Student: The target is a SirA family protein from Shewanella: MTFIDLTHYRCPLALVKLKMALKQLPSGDVLRVQLKDSGSRQDVPRFLEKANWQYVEIQNDAEILVLSITRGD

The starting nanobody is: ELQLVESGGGLVQAGGSLTVSCAASGRTLSIYIQGWSRQAPGKERELVAVIFRNGTIDYADTVKGRFTISRDNAKNTLYLQMNSLKPEDTAMYYCAAQGFGSDGKYYWGQGTQVTVSG

The predicted pose of the binder on its target:
């Protein structure tokens, strides 16, 4: 499992860093990401859906969004 | 439409084991991302375990090494085996299924209560 903390970034930089991490993600492995900025919390899930990545919310409250991400089919 | 019914909850002593089940009907469960969540009184619902469509599994850190998610596609059923139970594991346990695209709905069961005493 790979972890990346993006809570200090806003989009578009947050999304760029996420894409770089996803390129390195082995098939069958999970990337866990933390997001804080409201724009990133909206834009990241949209990107994952469009790019056919699977994800679920580990945690979603007013302070933080944590996603678990793996490759799509 | 997909319907989910949890079962197998109950009262168990600390250190004990319990398996909860989630029977799915209406659609094939394996086309969804499947998981278990739990909610203790006065706390927010938290994800416990997930199995992705490609079979990749993830666990919450609080249960890793103690809980095992599994599925039986022939029975359209999802399981959560819980070992080394602690009082902190006391919660209502919910089965969940998540779709993508045009079927991007979340489906939840009504839950099954697990109570750990001792």
């Amino acid at each position: 499992m790979t972890f990346i903390d993006l809570t200090h970034y806003r989009c578009p930089l947050a999304l760029v860093k996420l894409k770089m991490a996803l390129k390195q993600l082995p098939s069958g492995d999970v990337l866990r990401v933390q997001l804080k900025d409201s724009g990133s919390r909206q834009d990241v899930p949209r990107f994952l859906e469009k790019a056919n990545w699977q994800y679920v919310e580990i945690q979603n409250d007013a302070e933080i969004l944590v996603l678990s991400i793996t490759r799509g089919d | 439409e997909l319907q989910l019914v949890e079962s197998g909850g109950g009262l168990v002593q600390a250190g004990g084991s319990l398996t909860v089940s989630c029977a799915a009907s209406g659609r094939t469960l394996s086309i969804y991302i499947q998981g278990w969540s739990r909610q203790a009184p006065g706390k927010e619902r938290e994800l416990v375990a997930v199995i992705f469509r490609n079979g990749t599994i993830d666990y919450a850190d609080t249960v890793k090494g103690r809980f095992t998610i599994s599925r039986d596609n022939a029975k359209n059923t999802l399981y959560l085996q819980m070992n080394s139970l602690k009082p902190e594991d006391t919660a209502m346990y919910y089965c969940a299924a998540q779709g993508f695209g045009s079927d991007g709905k979340y489906y939840w069961g009504q839950g099954t209560q697990v109570t750990v005493s001792g």

Where do they meet?

Tutor: Mainly on the target's strands, at Val30, Arg32, Gln54 to Ile58, Ser68 and Thr70, with loops at the rim. The binder's CDR2 supplies most of the contacts. Numbering is sequential along each chain. All structures and outcomes here are computed predictions, not measurements.

Student: With the start as our working design, what does the mutation F52Q do?

Tutor: It is predicted to diminish binding greatly. Binder Phe52, in CDR2, rests against target Gln54, Tyr55, Val56, Ser68 and Thr70. Flexible, polar glutamine probably cannot replace that broad ring, though no reliable pose shows its contacts.

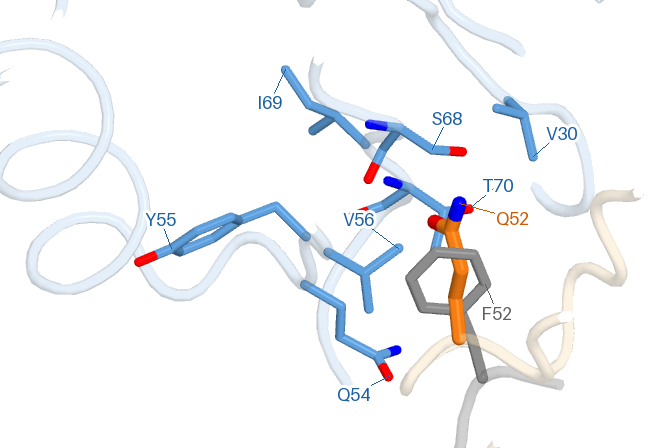
F52Q is overlaid on the earlier pose, with the old side chain gray, the new one orange and target residues, including Gln54, Val56 and Thr70, blue. Throughout, dashed lines are the polar contacts of just the one model drawn; the discussion ignores those that don't recur across predictions.

Student: And F52P with N54T?

Tutor: That candidate ranks far worse, with no dependable pose. Proline removes the aromatic ring and constrains the backbone. Binder Asn54, also in CDR2, only grazes the target, so proline is the likelier cause, but the pair doesn't isolate it.

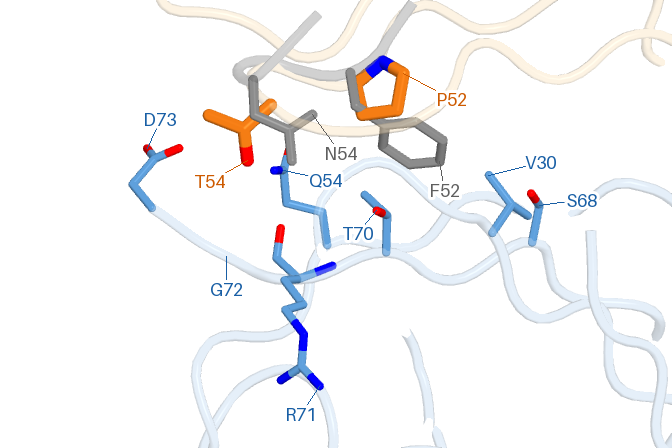
F52P and N54T are overlaid on the earlier pose near target Gln54, Thr70 and Asp73.

Student: What about D58F?

Tutor: Predicted affinity is lower. Asp58 in the binder's CDR2 forms a salt bridge with target Arg32, hydrogen-bonds to Ser68 and touches Val30. Phenylalanine's placement is uncertain, but its side chain can make neither polar link.

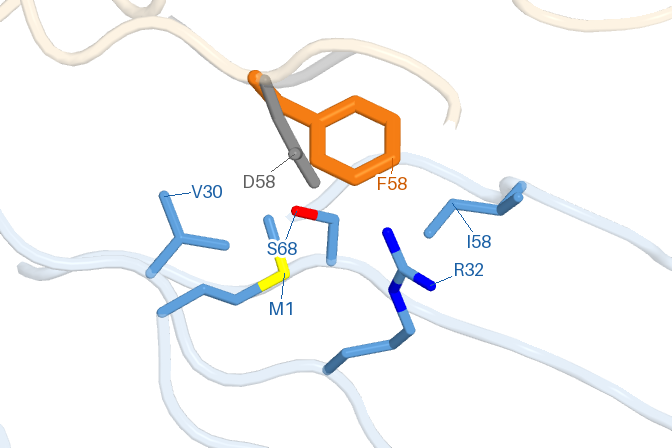
D58F is shown with target Val30, Arg32 and Ser68.

Student: How does F52L with Y106N fare?

Tutor: The modelled interaction gets much weaker, and the pose is unresolved. Binder Tyr106, in CDR3, has no consistent target contact to lose. Leucine keeps position 52 hydrophobic but is smaller and not flat, so hydrophobicity alone may be insufficient there.

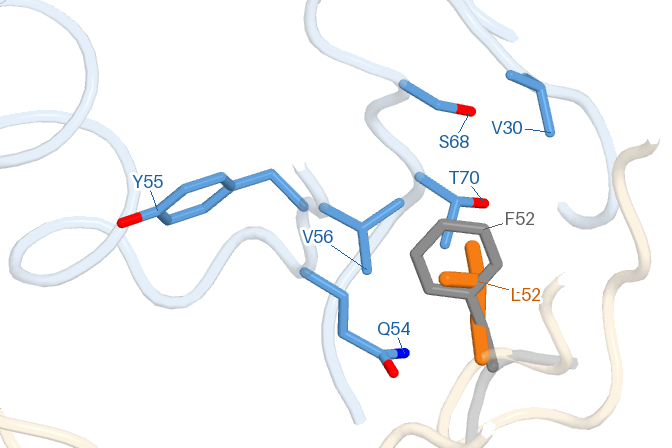
F52L is overlaid on the earlier pose beside target Gln54, Tyr55 and Val56.

Student: And D58Y with F100L?

Tutor: The modelled interface deteriorates sharply. Tyrosine removes the charge facing target Arg32, while leucine replaces the CDR3 ring lying against target Gln54. Either loss could matter, and the new contacts are unclear.

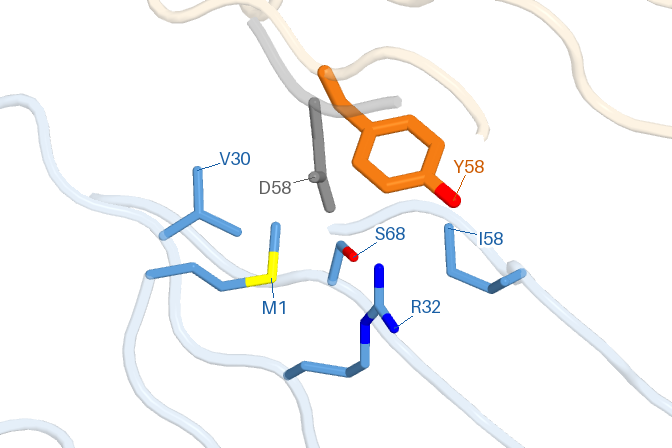
D58Y appears beside target Val30, Arg32 and Ser68.

Student: What if the charges are preserved, with R53K and D58E?

Tutor: Predicted affinity is far lower. Binder Arg53, in CDR2, makes a salt bridge to target Asp73 and a backbone hydrogen bond to target Gln54. Lysine reshapes that charged tip, and glutamate reaches farther than aspartate. Geometry may matter beyond charge, though there is no trustworthy pose to check.

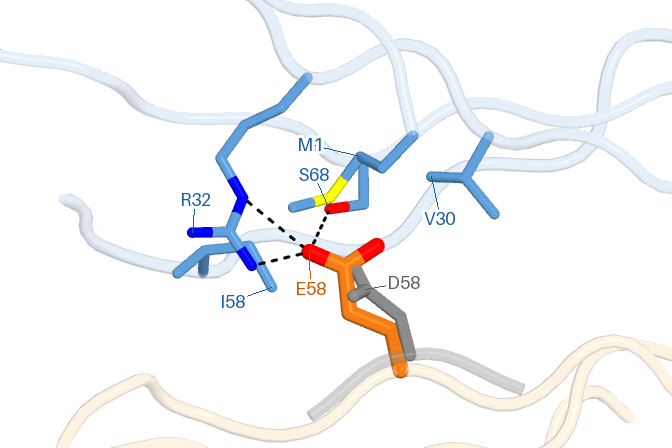
D58E is shown near target Arg32 and Ser68.

Student: What do R53H and T56E do together?

Tutor: They rank far worse, leaving the pose uncertain. Mostly neutral histidine is a poor salt-bridge partner for target Asp73. Glutamate puts a longer, charged side chain where CDR2's Thr56 fits against target Gly28 and Thr70, possibly crowding that spot.

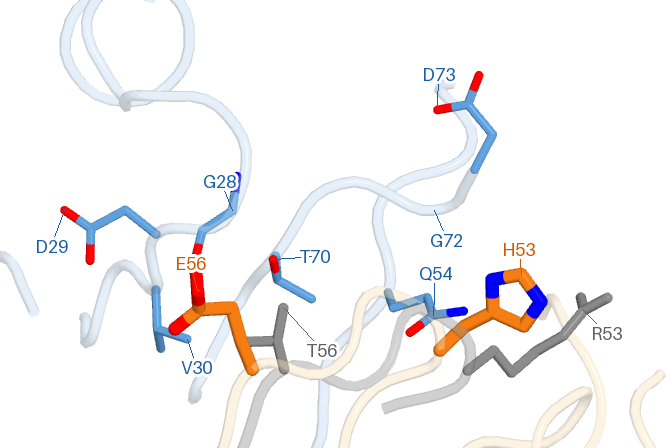
T56E and R53H appear with target Gly28, Thr70 and Asp73.

Student: And F52H alone?

Tutor: It is predicted to diminish binding severely. Histidine offers a flat ring, but a smaller, more polar one. Its contacts cannot be assigned, yet the result suggests that the patch around target Val56 needs more than aromatic character.

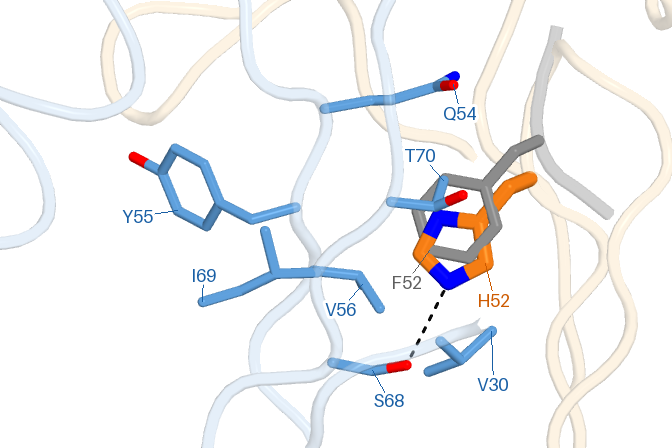
F52H is shown among target Gln54, Val56 and Thr70.

Student: What happens with I33F?

Tutor: The modelled interaction gets far weaker. Binder Ile33, in CDR1, leans on target Val56. A rigid phenyl ring may be too bulky for that space, although no reliable pose confirms a clash.

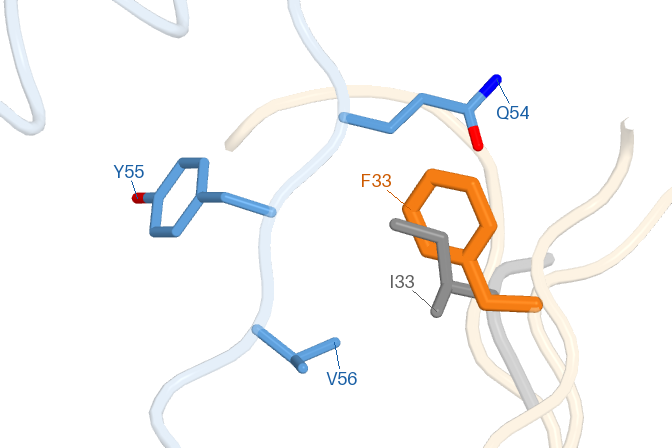
I33F appears beside target Gln54, Tyr55 and Val56.

Student: How about V50Y with T56S?

Tutor: This candidate ranks much worse, with its placement unresolved. Val50 in the binder's CDR2 also meets target Val56, and tyrosine may overfill the gap. Serine meanwhile removes a methyl group near target Gly28 and Thr70. The two effects aren't separated.

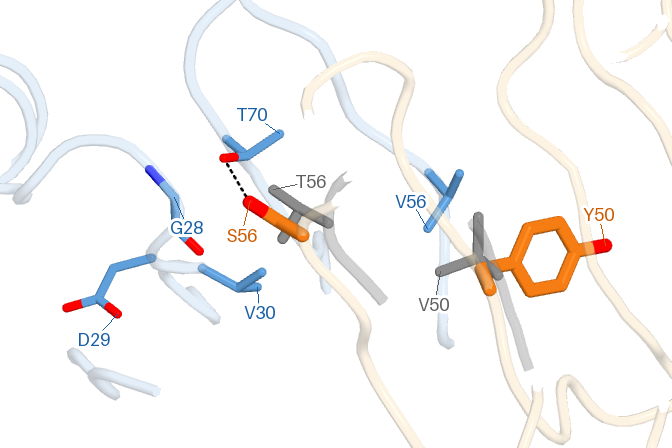
T56S and V50Y are shown with target Gly28, Val56 and Thr70.

Student: And D58H with F100V?

Tutor: Predicted affinity is much lower. Histidine offers target Arg32 no negative charge, and valine has less reach toward target Gln54 than phenylalanine. Both are plausible costs, but the new arrangement is uncertain.

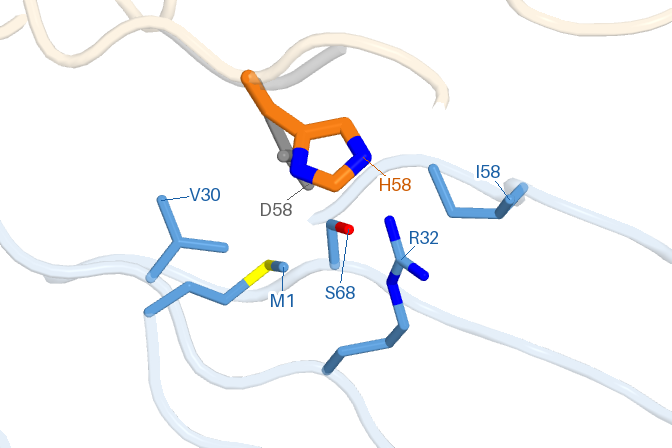
D58H appears near target Val30, Arg32 and Ser68.

Student: What comes of N54D with F100Y?

Tutor: The modelled interaction gets weaker. Aspartate adds a negative charge where binder Asn54 brushes target Asp73, so repulsion is possible. Tyrosine retains the ring that meets target Gln54 and adds a hydroxyl. The pose is unreliable, and neither mutation can be blamed individually.

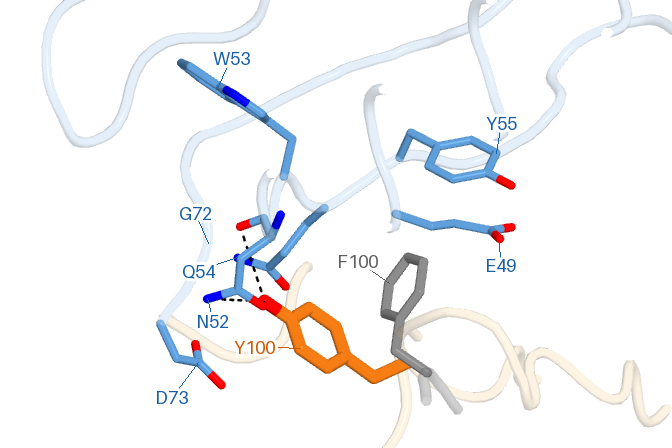
F100Y is shown with target Asn52, Gln54 and Asp73.

Student: And F52N with R53L?

Tutor: The modelled interface deteriorates greatly, with no clear pose. Small, polar asparagine probably cannot cover the target strands as phenylalanine does, and leucine cannot form a salt bridge with target Asp73.

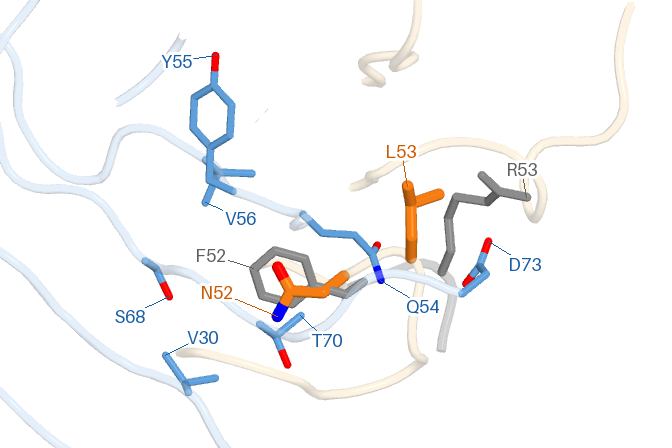
F52N and R53L are overlaid on the earlier pose near target Gln54, Val56 and Asp73.

Student: What about R53H with D58L?

Tutor: Together they are predicted to diminish binding sharply. The binder gives up charges that pair with target Asp73 and Arg32. Leucine resembles aspartate in outline, but its side chain cannot hydrogen-bond to target Ser68. Where the replacements settle is unclear.

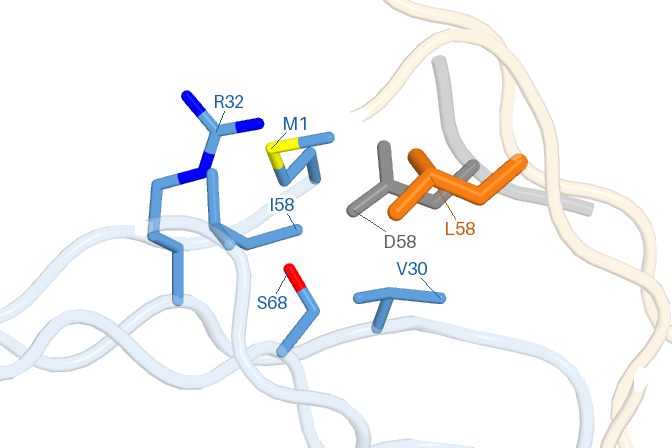
D58L appears beside target Arg32 and Ser68.

Student: And I33T with F52T?

Tutor: That ranks far worse and gives no dependable pose. Both original side chains touch target Val56, and two smaller, more polar threonines probably leave it poorly covered. The start remains the working design.

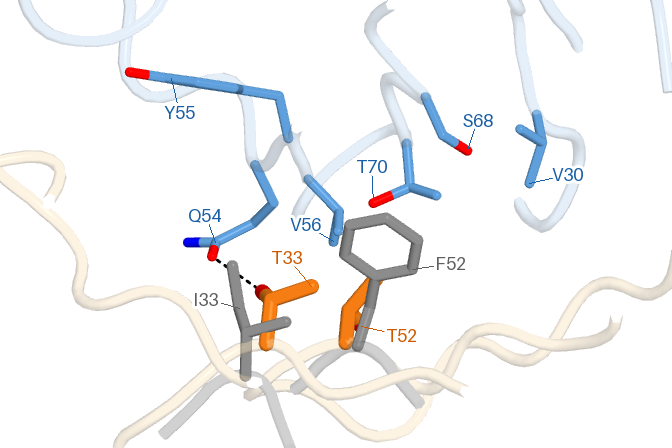
F52T and I33T are shown with target Gln54, Tyr55 and Val56.

Student: What does R53T do?

Tutor: It is predicted to boost binding greatly, and this candidate becomes the working design. Binder Thr53 keeps the backbone hydrogen bond to target Gln54, while adding packing and a further hydrogen bond to that residue. The salt bridge to target Asp73 becomes a hydrogen bond. A short, branched side chain with a hydroxyl apparently fits here more snugly than long, flexible arginine, outweighing the lost charge.

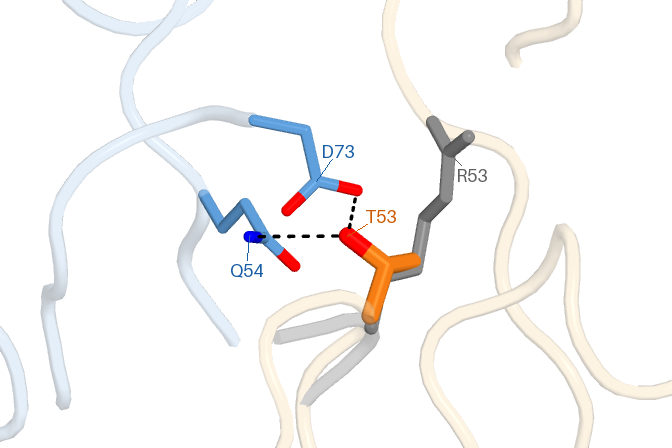
R53T is shown with target Gln54 and Asp73.

Student: On that background, what about G104R with Y106A?

Tutor: The modelled interface improves, and both mutations are kept. Neither CDR3 position has a consistent target contact beforehand. Now binder Arg104 lies against Glu49, on a target helix, and forms a salt bridge with it. It also rests on target Tyr55, hydrogen-bonding to its side chain and backbone. Binder Ala106 still makes no lasting contact.

In exchange, the hydrogen bonds from binder Thr53 to target Asp73 and from binder Gln98 to the backbone of target Tyr55 disappear. Arginine's reach plausibly explains the gain, but alanine could contribute indirectly.

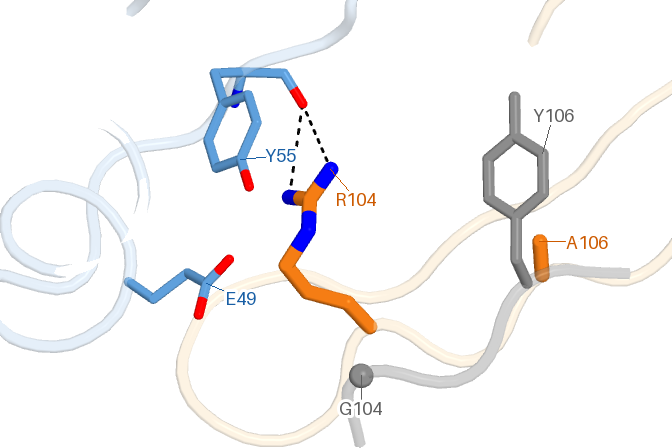
G104R and Y106A appear with target Glu49 and Tyr55.

Student: And adding T56A with F100Y?

Tutor: Predicted affinity is higher, so both join the working design. Binder Thr56, which by now touches target Gly28 and Asp29, gives way to an alanine against Gly28 and Thr70. Binder Tyr100 preserves the ring's packing with target Asn52, Gln54 and Gly72 and adds a hydrogen bond to the backbone of target Asp73. Binder Phe52 also gains contact with target Val30.

The new hydroxyl, a closer CDR2 fit or both may help. F100Y ranks worse when paired with N54D on the starting design, so its companion mutation or the background seems to matter.

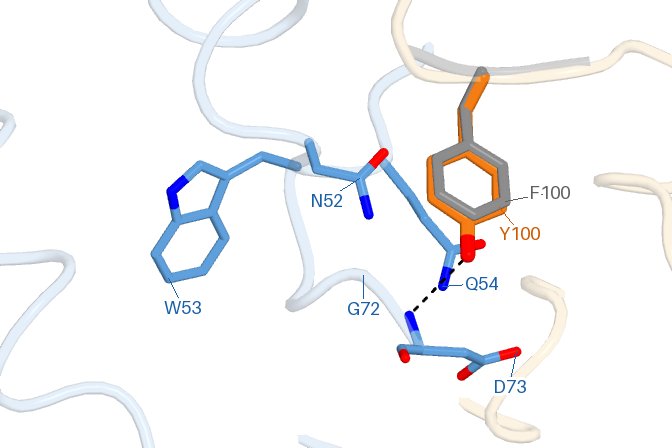
F100Y is shown beside target Asn52, Gln54, Gly72 and Asp73.

Student: What happens with F52A and D58G?

Tutor: The modelled interaction gets much weaker, so neither is kept. The binder shifts to a different pose. Its Ala52 only skims target Gln54, Thr70 and Arg71, and its Gly58 loses the links to target Arg32 and Ser68. Removing the ring and the carboxylate together probably leaves too little to hold CDR2 in place.

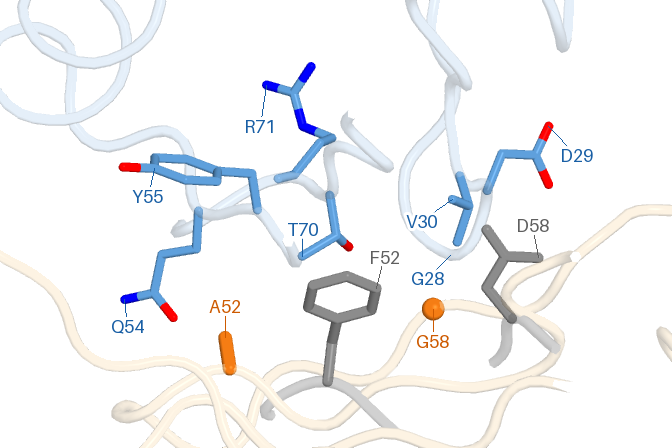
F52A and D58G appear with target Val30, Gln54 and Thr70.

Student: Which candidate is best overall?

Tutor: The one carrying R53T, T56A, F100Y, G104R and Y106A. It ranks far better than the start, and its interface is predicted with confidence, with the hydrogen bond from binder Thr53 to target Asp73 present again.

Its sequence is: ELQLVESGGGLVQAGGSLTVSCAASGRTLSIYIQGWSRQAPGKERELVAVIFTNGAIDYADTVKGRFTISRDNAKNTLYLQMNSLKPEDTAMYYCAAQGYGSDRKAYWGQGTQVTVSG

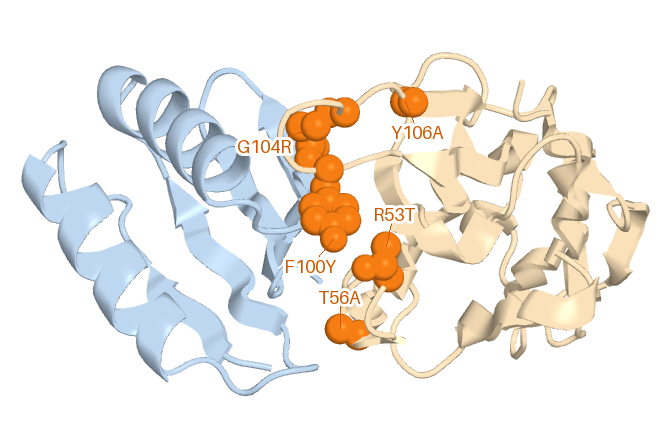
The whole final complex shows the target in pale blue and the binder in pale orange, with side chains that differ from the start as orange spheres.

Student: So what does this target want from a binder?

Tutor: The predictions favor a hydrophobic center on the target strands, with phenylalanine at binder position 52 supported by the aliphatic Ile33, Leu47 and Val50. Around it they favor well-fitted polar groups: binder Asp58 and Asp61 pairing with target Arg32, and a short threonine at 53 hydrogen-bonding to target Gln54 and Asp73.

On evidence from paired mutations, they also favor a small alanine at binder position 56, a tyrosine at 100 reaching the backbone of target Asp73, and an arginine at 104 spanning target Glu49 and Tyr55, accompanied by alanine at 106.

They argue against making binder position 52 smaller or more polar, replacing Asp58, or putting a bulky ring at 33 and possibly at 50. A salt bridge need not always be preserved, though: at 53, the predictions prefer close packing and hydrogen bonds.